# Designing a minibinder against a Myxococcia glyoxalase-family protein

Target sequence: MTTGRVATLTFTKLVVDDLDAMCDYYCAVFGLHPGTRERFDDGVGGEPIEEVALVAKPEDLFGSISLMKFESRPPPRPDEVILGFTTPDLPALLDRVRRFGGAPLGKVKDIPLHGIRVAFARDPEGHLCELVELQA

Starting binder sequence: MEEEILDRLRGVVKAFRKVLREYEEGGTSVIILRMRENMVGSNIDFLTRQVNKFMAGGEDKEEAERLLEILAEYRAKYAELRAEAEEAVKRQ

Computed backbone of the complex, before any changes:
């Protein structure tokens, strides 16, 4: 029997302050489904946490992103990790960002050599997201 | 709005029913069953919050009220499925 890969990157955890509001934002803006919400008294390094997995399709067991709140301290400063999302319609996604409490940051950039448009936006707590449109 | 909400609700209920059937046949774990069960409830709560925000925006109250009725129907369906899952877990 052959061995599989050593590891696979499956999900990222985003540390947030308002778990409910941020769950609603990511689900409304990016079409993710809220999954199981759980609380652990000794979650990370003995610190209590609460978290919710966000999944792309209702049949998925694991989400590409989870939102996590440390109950005993504020979230870290943003911008250490930037979440990337691809979309077929960047203007429509930016409209959803604005509608649900986020803010586009700067201008849309065209990268004509590759047929790509790129924009940045901050979520309601200031976390940076990179939004990429692949054009035909 | 209504079509997107219905698609989400149908999807999470279908996924839960499938896992419940698999659990009853011995094909999955109680952990996975509980994850699916919780996901249905989380999605109903999320959608209810979205509809309430839409209604607070002041337009199209009739659509918002219809959507809340649909969500209430799915809450009842969820309660029935949850009771079925509880019975299945008691049997092993």
């Amino acid at each position: 029997m052959t061995t599989g890969r050593v590891a696979t990157l499956t999900f990222t955890k985003l540390v947030v302050d308002d778990l409910d509001a941020m769950c609603d934002y990511y689900c409304a803006v990016f079409g993710l489904h809220p999954g199981t919400r759980e609380r652990f008294d000794d979650g990370v390094g003995g610190e209590p946490i609460e978290e919710v997995a966000l999944v792309a399709k209702p049949e998925d067991l694991f989400g590409s992103i989870s939102l996590m709140k440390f109950e005993s301290r504020p979230p870290p400063r943003p911008d250490e990790v930037i979440l990337g999302f691809t979309t077929p319609d960047l203007p429509a996604l930016l409209d959803r960002v604005r509608r649900f409490g986020g803010a586009p940051l700067g201008k849309v950039k065209d990268i004509p050599l590759h047929g790509i448009r790129v924009a940045f936006a901050r979520d309601p707590e200031g976390h940076l997201c990179e939004l990429v449109e692949l054009q035909a | 709005m209504e079509e997107e909400i219905l698609d989400r609700l149908r999807g999470v209920v279908k996924a839960f029913r499938k896992v419940l059937r698999e659990y009853e046949e011995g094909g999955t774990s109680v952990i996975i069953l509980r994850m699916r069960e919780n996901m249905v409830g989380s999605n109903i709560d999320f959608l209810t919050r979205q509809v309430n925000k839409f209604m607070a925006g002041g337009e199209d109250k009739e659509e918002a009220e219809r959507l809340l009725e649909i969500l209430a129907e799915y809450r009842a369906k969820y309660a029935e499925l949850r009771a079925e899952a509880e019975e299945a877990v008691k049997r092993q």

The target is a Myxococcia protein of the glyoxalase/bleomycin resistance/dioxygenase family. The site spans a helix bearing Asp24 and Cys27, a strand from His33 to Glu38, and a loop from Pro58 to Phe62.

The 92-residue binder meets this surface mainly with its second helix. Initially, binder Ile32, Arg36 and Met39 reach the loop, Asn38, Ser42 and Asn43 follow the strand, and Phe46, Arg49 and Lys53 meet the target helix. From the binder's first helix, Glu4 pairs with target Arg96, and Arg8 hydrogen-bonds to the target backbone.

Every structure and outcome here is computed, not measured. Each variant is built from and compared with the reference, the best design so far.

## Lys53→Tyr

Is it true that Lys53→Tyr would leave predicted binding unaffected?

Result: No, predicted binding drops. Binder Lys53 forms a salt bridge with target Asp24, whereas the variant cannot be placed reliably on the target. Tyrosine is neutral, so losing the charge pair is a likely cause. Lysine stays.

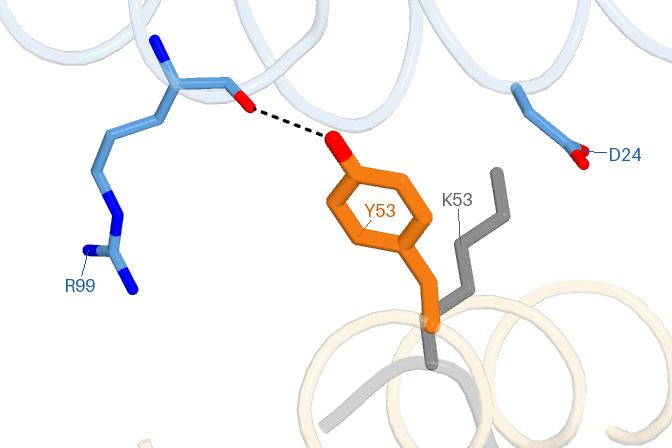
Lys53→Tyr beside target Asp24 and Arg99, with the old side chain gray, the new one orange and target residues blue. Dashes in these pictures mark polar contacts in a single prediction; the text follows the consensus of the predictions, so the two can differ.

## Val12→Thr/Ala15→Phe/Ile32→Leu/Arg36→Tyr

With Val12→Thr/Ala15→Phe/Ile32→Leu/Arg36→Tyr, is the binder expected to become less sticky?

Result: Yes, it is predicted to be far less sticky. In the reference, binder Val12 and Ala15 graze the target loop, Ile32 rests on target Leu61, and Arg36 hydrogen-bonds to the loop's backbone. No dependable arrangement emerges for the variant. The new aromatic rings may crowd the loop, but no single substitution can be blamed.

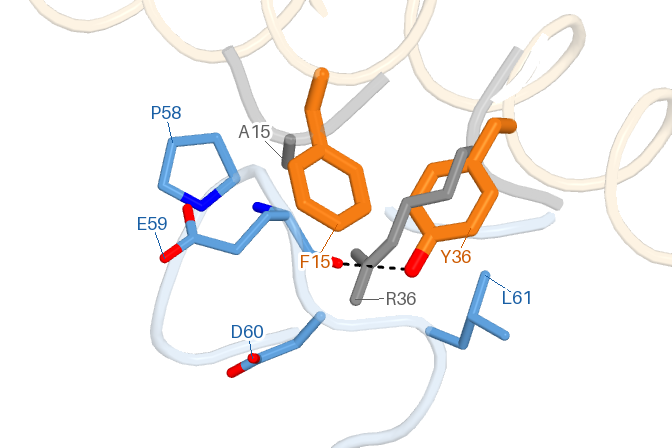
Arg36→Tyr and Ala15→Phe with target Pro58, Glu59, Asp60 and Leu61.

## Met39→Gln

Can Met39→Gln be regarded as beneficial for predicted engagement of the target?

Result: Yes, the predicted benefit is large, and this variant becomes the reference. Methionine, midway along the second helix, lies against target His33, Val55 and Pro58. Glutamine instead hydrogen-bonds to the backbone of target Pro58 and Asp60, suggesting that this loop offers polar groups that methionine leaves unsatisfied.

The binder also shifts. Its Met35 settles on target Leu61 and Phe62, and its Asn38 bonds to the backbone of target Arg37, while binder Glu4 loses its salt bridge and Arg8 its backbone bonds.

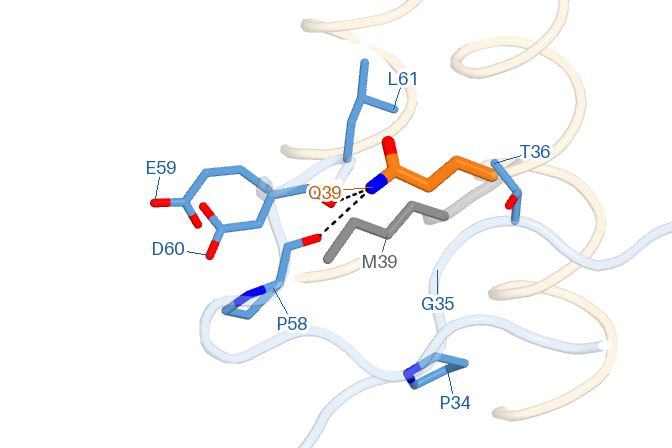
Met39→Gln with target Pro34 to Thr36 and Pro58 to Leu61.

## Glu37→Lys

Does Glu37→Lys undermine what the reference is modelled to do well?

Result: No, it builds on it, improving predicted binding, and is carried forward. Neither side chain at this second-helix position touches the target steadily. Nearby, however, binder Arg34 gains a salt bridge and Asn38 a hydrogen bond with target Glu38, and the backbone of binder Met35 bonds to target Thr36. Binder Phe46 loses contact with target Cys23. The effect appears indirect, perhaps because a more positive helix suits this acidic site.

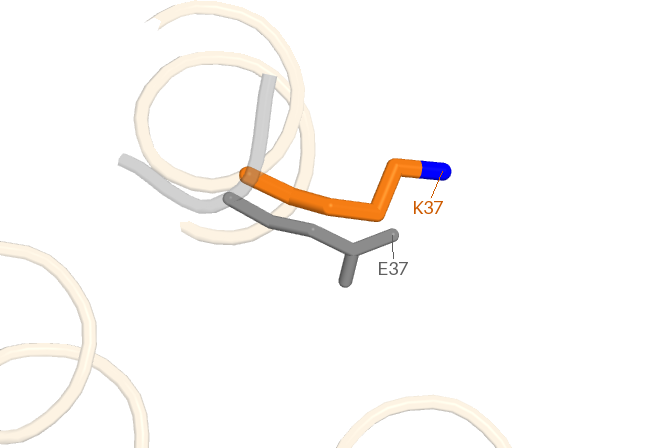
Glu37→Lys, with no target residue close enough to be drawn.

## Asn38→His

Is it true that Asn38→His would leave computed binding unaffected?

Result: Yes, computed binding is essentially unaffected. Binder Asn38 hydrogen-bonds to target Glu38 and the backbone of target Arg37, while histidine leans against target Thr36 and Glu38. Ring packing may compensate for the lost bonds. The reference keeps asparagine.

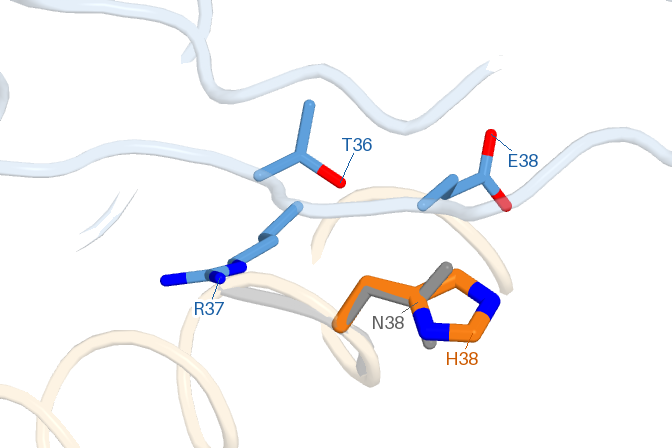
Asn38→His with target Thr36, Arg37 and Glu38.

## Lys53→Arg

With Lys53→Arg, does the modelled binder become less sticky?

Result: No, it is predicted to be about equally sticky. Arginine preserves the salt bridge with target Asp24. Taken with the tyrosine variant, this suggests that positive charge matters more here than exact shape. Lysine is retained.

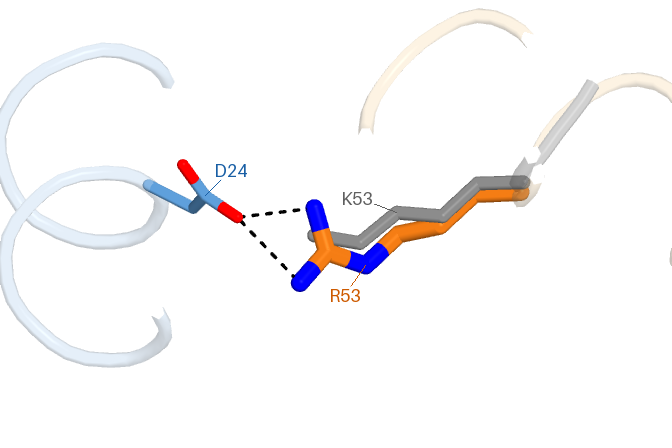
Lys53→Arg with target Asp24.

## Arg49→Gly

Can Arg49→Gly be regarded as beneficial for modelled engagement?

Result: No, it is predicted to be highly detrimental. Binder Arg49 lies against target Asp20 and Asp24 and forms salt bridges with both, despite the nearby positive charge of target Arg37. With glycine, the binder's placement becomes uncertain. Removing the side chain probably removes an anchor, and glycine may also loosen the helix.

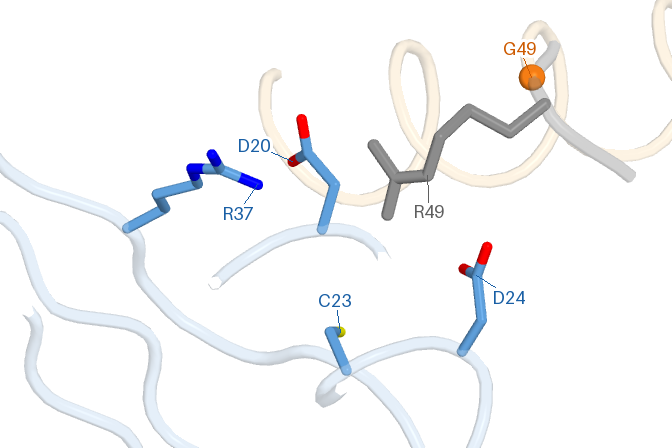
Arg49→Gly with target Asp20, Cys23, Asp24 and Arg37.

## Asn43→Phe

Does Asn43→Phe undermine the reference's predicted hold on the target?

Result: Yes, predicted binding weakens. Binder Asn43 hydrogen-bonds to the backbone of target Pro34, whereas phenylalanine packs against target Pro34 and Pro58. Binder Val12 also gains contact with that Pro58, but binder Arg8 loses its bond to target His33. The added nonpolar contact apparently does not repay the lost hydrogen bonds.

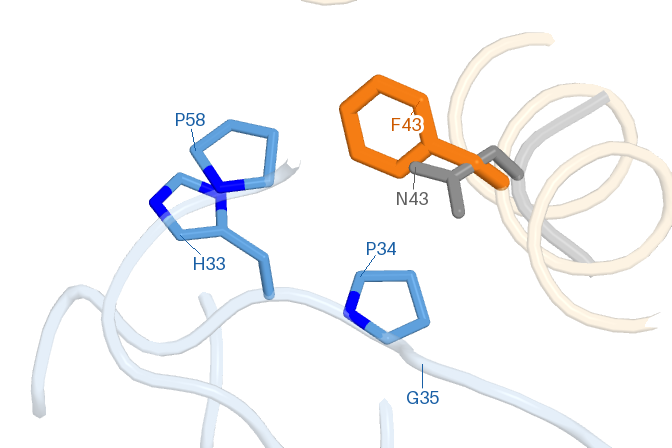
Asn43→Phe with target His33, Pro34, Gly35 and Pro58.

## Gln39→Val

Is it true that Gln39→Val would leave predicted binding unchanged?

Result: No, predicted binding falls sharply. In the reference, binder Gln39 rests on target Gly35 and bonds to the backbone of target Asp60. Valine only brushes the strand and loop. The binder moves, regaining its Glu4 salt bridge with target Arg96 but losing bonds to target His33, Thr36 and Glu38. Like methionine, valine has no side-chain hydrogen-bond donor, which supports the idea that glutamine's amide sets the binder's position.

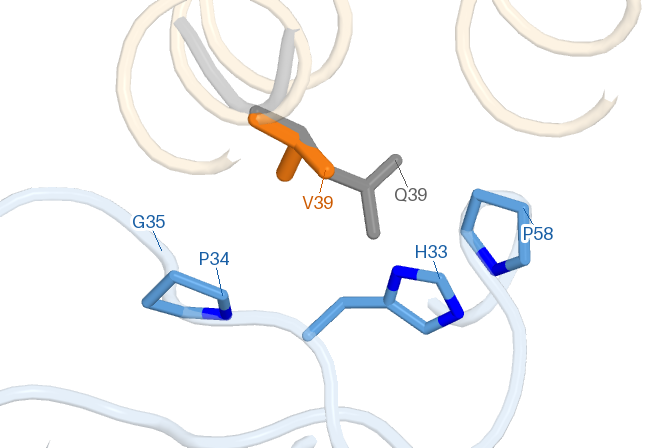
Gln39→Val with target His33, Pro34, Gly35 and Pro58, the old binder overlaid on the variant's pose.

## Arg8→His

With Arg8→His, is the binder expected to lose stickiness?

Result: No, its predicted stickiness is about the same. On the binder's first helix, arginine hydrogen-bonds to target His33, while histidine touches target Pro58 instead. Either contact seems adequate, and arginine remains in the reference.

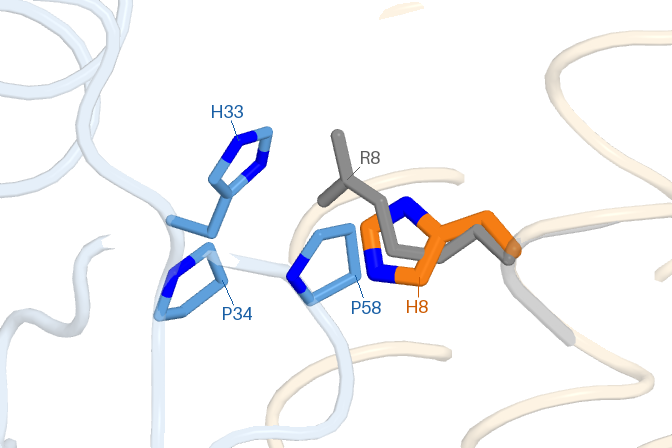
Arg8→His with target His33, Pro34 and Pro58.

## Arg34→Glu/Asn38→Gln/Asn43→Gln/Phe46→Glu

Can Arg34→Glu/Asn38→Gln/Asn43→Gln/Phe46→Glu be expected to benefit engagement?

Result: No, the predicted harm is large. In the reference, binder Arg34 pairs with target Glu38, both asparagines bond to the strand's backbone, and binder Phe46 covers target Asp24, Cys27 and Pro34. The variant finds no convincing position. Its new glutamates may be repelled by target Glu38 and Asp24, though their effects cannot be separated from those of the longer amides.

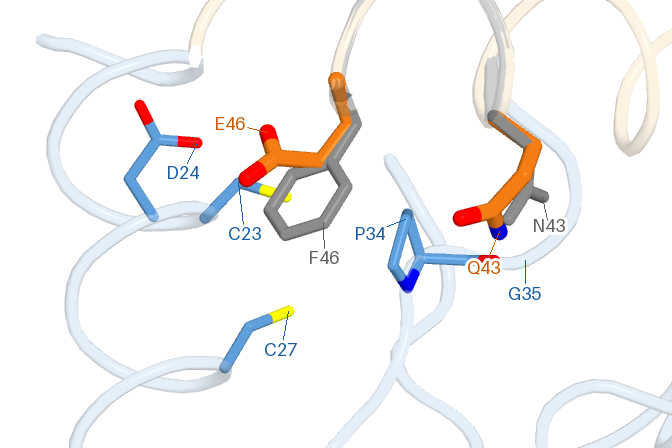
Phe46→Glu and Asn43→Gln, overlaid on the reference pose, with target Cys23, Asp24, Cys27, Pro34 and Gly35.

## Ile32→Thr/Arg34→Trp/Met35→Phe/Gln50→Asp

Does Ile32→Thr/Arg34→Trp/Met35→Phe/Gln50→Asp undermine the reference's modelled binding?

Result: Yes, it severely undermines modelled binding. Binder Ile32 and Met35 cover the hydrophobic patch around target Leu61, binder Arg34 pairs with target Glu38, and binder Gln50 hydrogen-bonds to target Asp24. The variant's contacts cannot be assigned with confidence. Disturbed packing and an aspartate facing an aspartate are both plausible causes, but neither is tested alone.

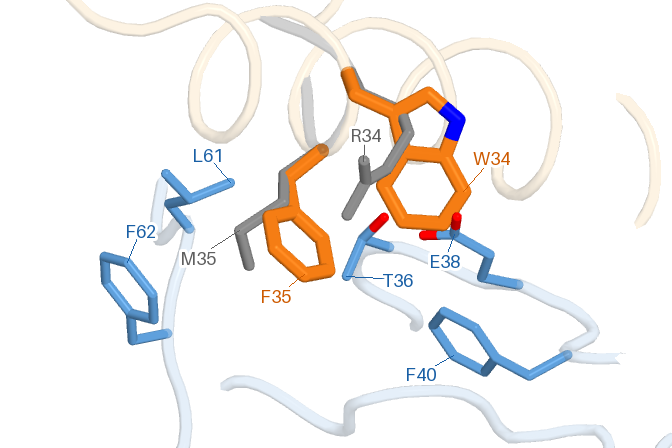
Met35→Phe and Arg34→Trp, overlaid on the reference pose, with target Thr36, Glu38, Phe40, Leu61 and Phe62.

## Ser42→Gln

Is it true that Ser42→Gln would make no difference to computed binding?

Result: No, computed binding drops steeply. Binder Ser42 hydrogen-bonds to the backbone of target Gly35. Glutamine instead reaches target Arg37, packing and hydrogen-bonding there. A short hydroxyl side chain probably lets the helix lie close to the strand in a way that a longer one cannot.

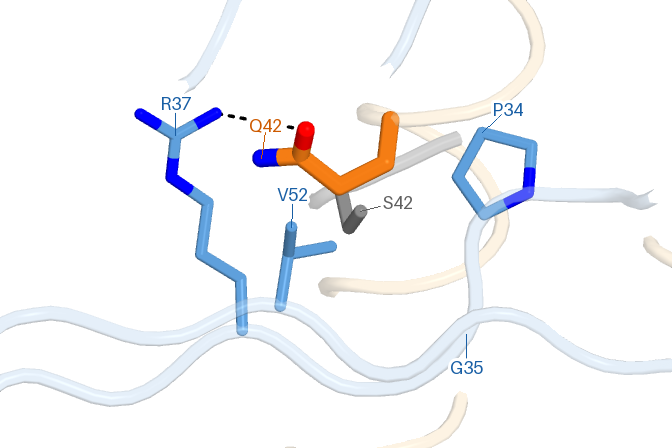
Ser42→Gln with target Pro34, Gly35, Arg37 and Val52.

## Arg36→Val

With Arg36→Val, does the modelled binder become less sticky?

Result: Yes, it is predicted to be much less sticky. Binder Arg36 lies along target Leu61 and bonds to the backbone of target Glu59, while valine makes no lasting contact. The binder shifts, gaining first-helix bonds to target Gly31, Leu32 and Arg96 but losing bonds to target His33, Thr36 and Glu38. Holding the loop seems to require reach and a polar tip.

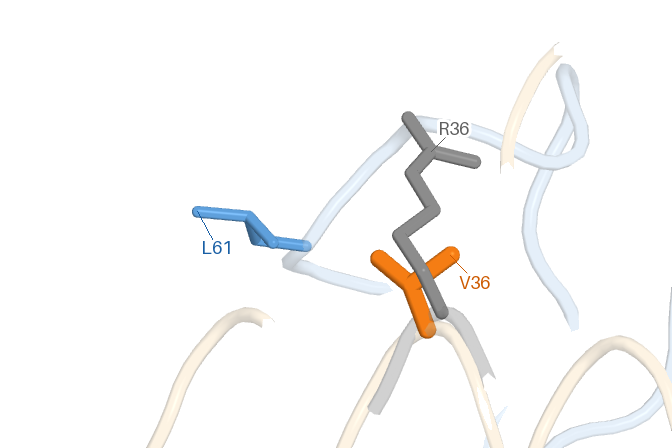
Arg36→Val with target Leu61, the old binder overlaid on the variant's pose.

## Arg34→Asn/Asn43→Gln/Arg49→Gln/Gln50→Leu

Can Arg34→Asn/Asn43→Gln/Arg49→Gln/Gln50→Leu be regarded as beneficial for predicted engagement?

Result: No, it is computed to be strongly detrimental. The original arginines form salt bridges with target Glu38, Asp20 and Asp24, and the original amides hydrogen-bond to target Pro34 and Asp24. The variant yields no reliable complex. Losing binder Arg49 is a reasonable suspect, given the glycine result, but the other substitutions may contribute.

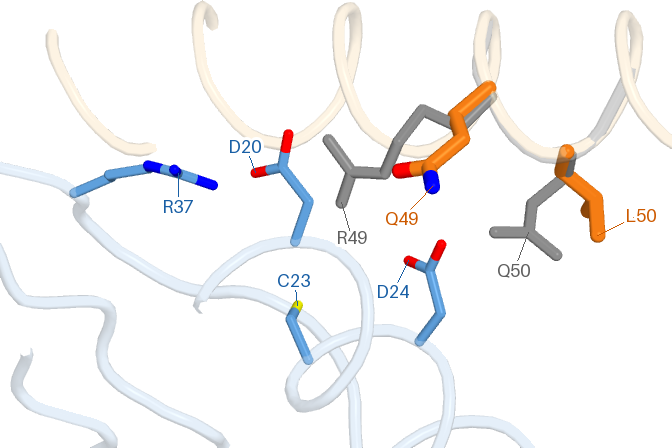
Arg49→Gln and Gln50→Leu, overlaid on the reference pose, with target Asp20, Cys23, Asp24 and Arg37.

## Arg49→Lys

Does Arg49→Lys undermine what the reference is predicted to do well?

Result: Yes, predicted binding suffers greatly. Although lysine keeps the charge, the binder no longer has a well-defined position. Arginine's longer reach and broad guanidinium group may be needed to engage target Asp20 and Asp24 together.

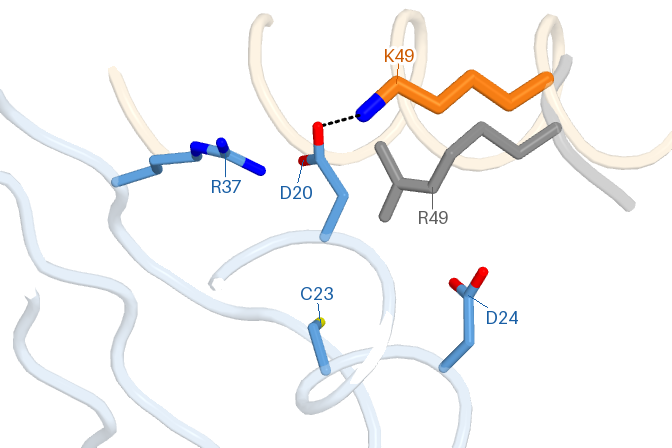
Arg49→Lys with target Asp20, Cys23, Asp24 and Arg37.

## Arg34→Asn/Glu73→Arg/Tyr74→Trp/Lys77→Gln

Is it true that Arg34→Asn/Glu73→Arg/Tyr74→Trp/Lys77→Gln would leave predicted binding unaffected?

Result: No, predicted binding rises, and this variant becomes the reference. Binder Arg34 had a salt bridge with target Glu38, whereas asparagine merely grazes target Thr36. The other substitutions lie on the third helix, without steady target contact before or after. The contacts do not explain the gain, and credit belongs to the set as a whole.

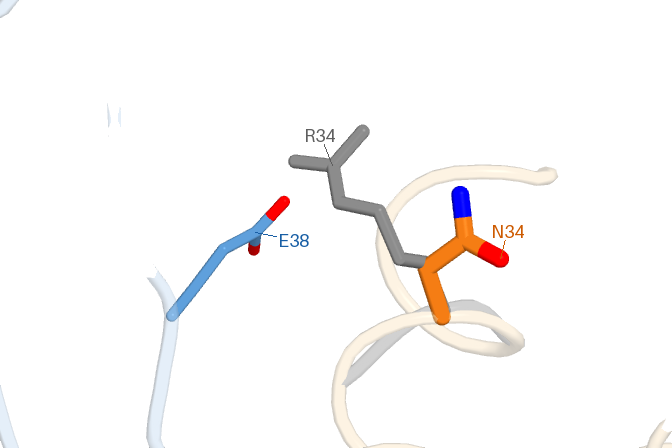
Arg34→Asn with target Glu38.

## Ser42→Leu

With Ser42→Leu, is the binder expected to become less sticky?

Result: Yes, its predicted stickiness falls greatly. Leucine trades serine's bond to the backbone of target Gly35 for packing against target Pro34 and Arg37. The first helix gains contacts, but binder Ile32 leaves target Leu61, and hydrogen bonds to target Thr36 and Glu38 disappear. Since polar glutamine and nonpolar leucine both fare poorly, excess size and the lost backbone bond are the likely shared causes.

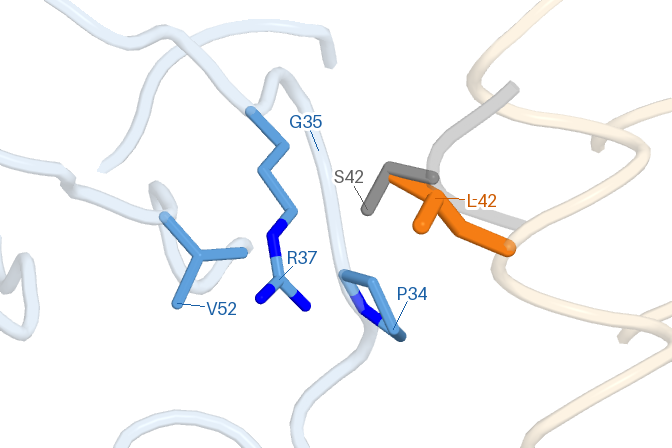
Ser42→Leu with target Pro34, Gly35, Arg37 and Val52.

## Arg34→Asn/Glu37→Lys/Met39→Gln/Glu73→Arg/Tyr74→Trp/Lys77→Gln

These accumulated substitutions give the best design overall, predicted to bind far better than the start.

Final sequence: MEEEILDRLRGVVKAFRKVLREYEEGGTSVIILNMRKNQVGSNIDFLTRQVNKFMAGGEDKEEAERLLEILARWRAQYAELRAEAEEAVKRQ

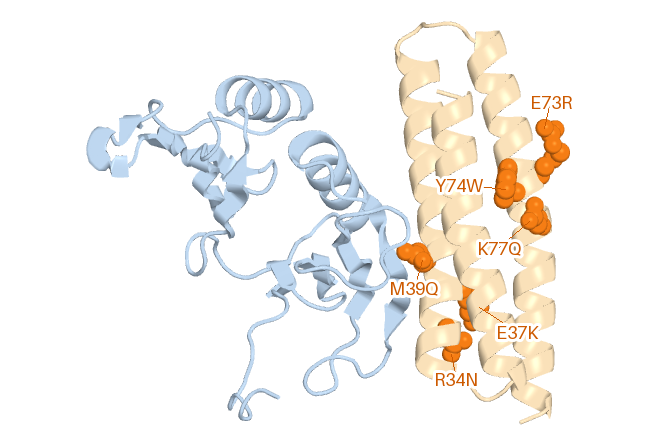
The whole final complex, with the target pale blue, the binder pale orange and side chains that differ from the start as orange spheres.

## What this target wants from a binder

The predictions favor a helix that hydrogen-bonds to exposed target backbone. Binder Gln39 reaches target Pro58 and Asp60, the small Ser42 meets target Gly35, and Asn43 meets target Pro34. At one end, hydrophobic binder Ile32 and Met35 cover the patch formed by target Leu61 and Phe62, while the long Arg36 bonds to the loop. At the other, binder Phe46 lies over target Cys27 and Pro34, and Arg49, Gln50 and Lys53 surround target Asp24. The roles of binder Ile32, Met35, Phe46 and Gln50 are less certain, since none is changed alone.

Binder position 49 appears to need arginine specifically, whereas position 53 accepts lysine or arginine. Positions 8 and 38 tolerate histidine, and lysine is favored over glutamate at 37. The predictions argue against nonpolar replacements at binder positions 39 and 43, bulk at 42, a short nonpolar side chain at 36, and any loss of the positive charges facing target Asp20 and Asp24.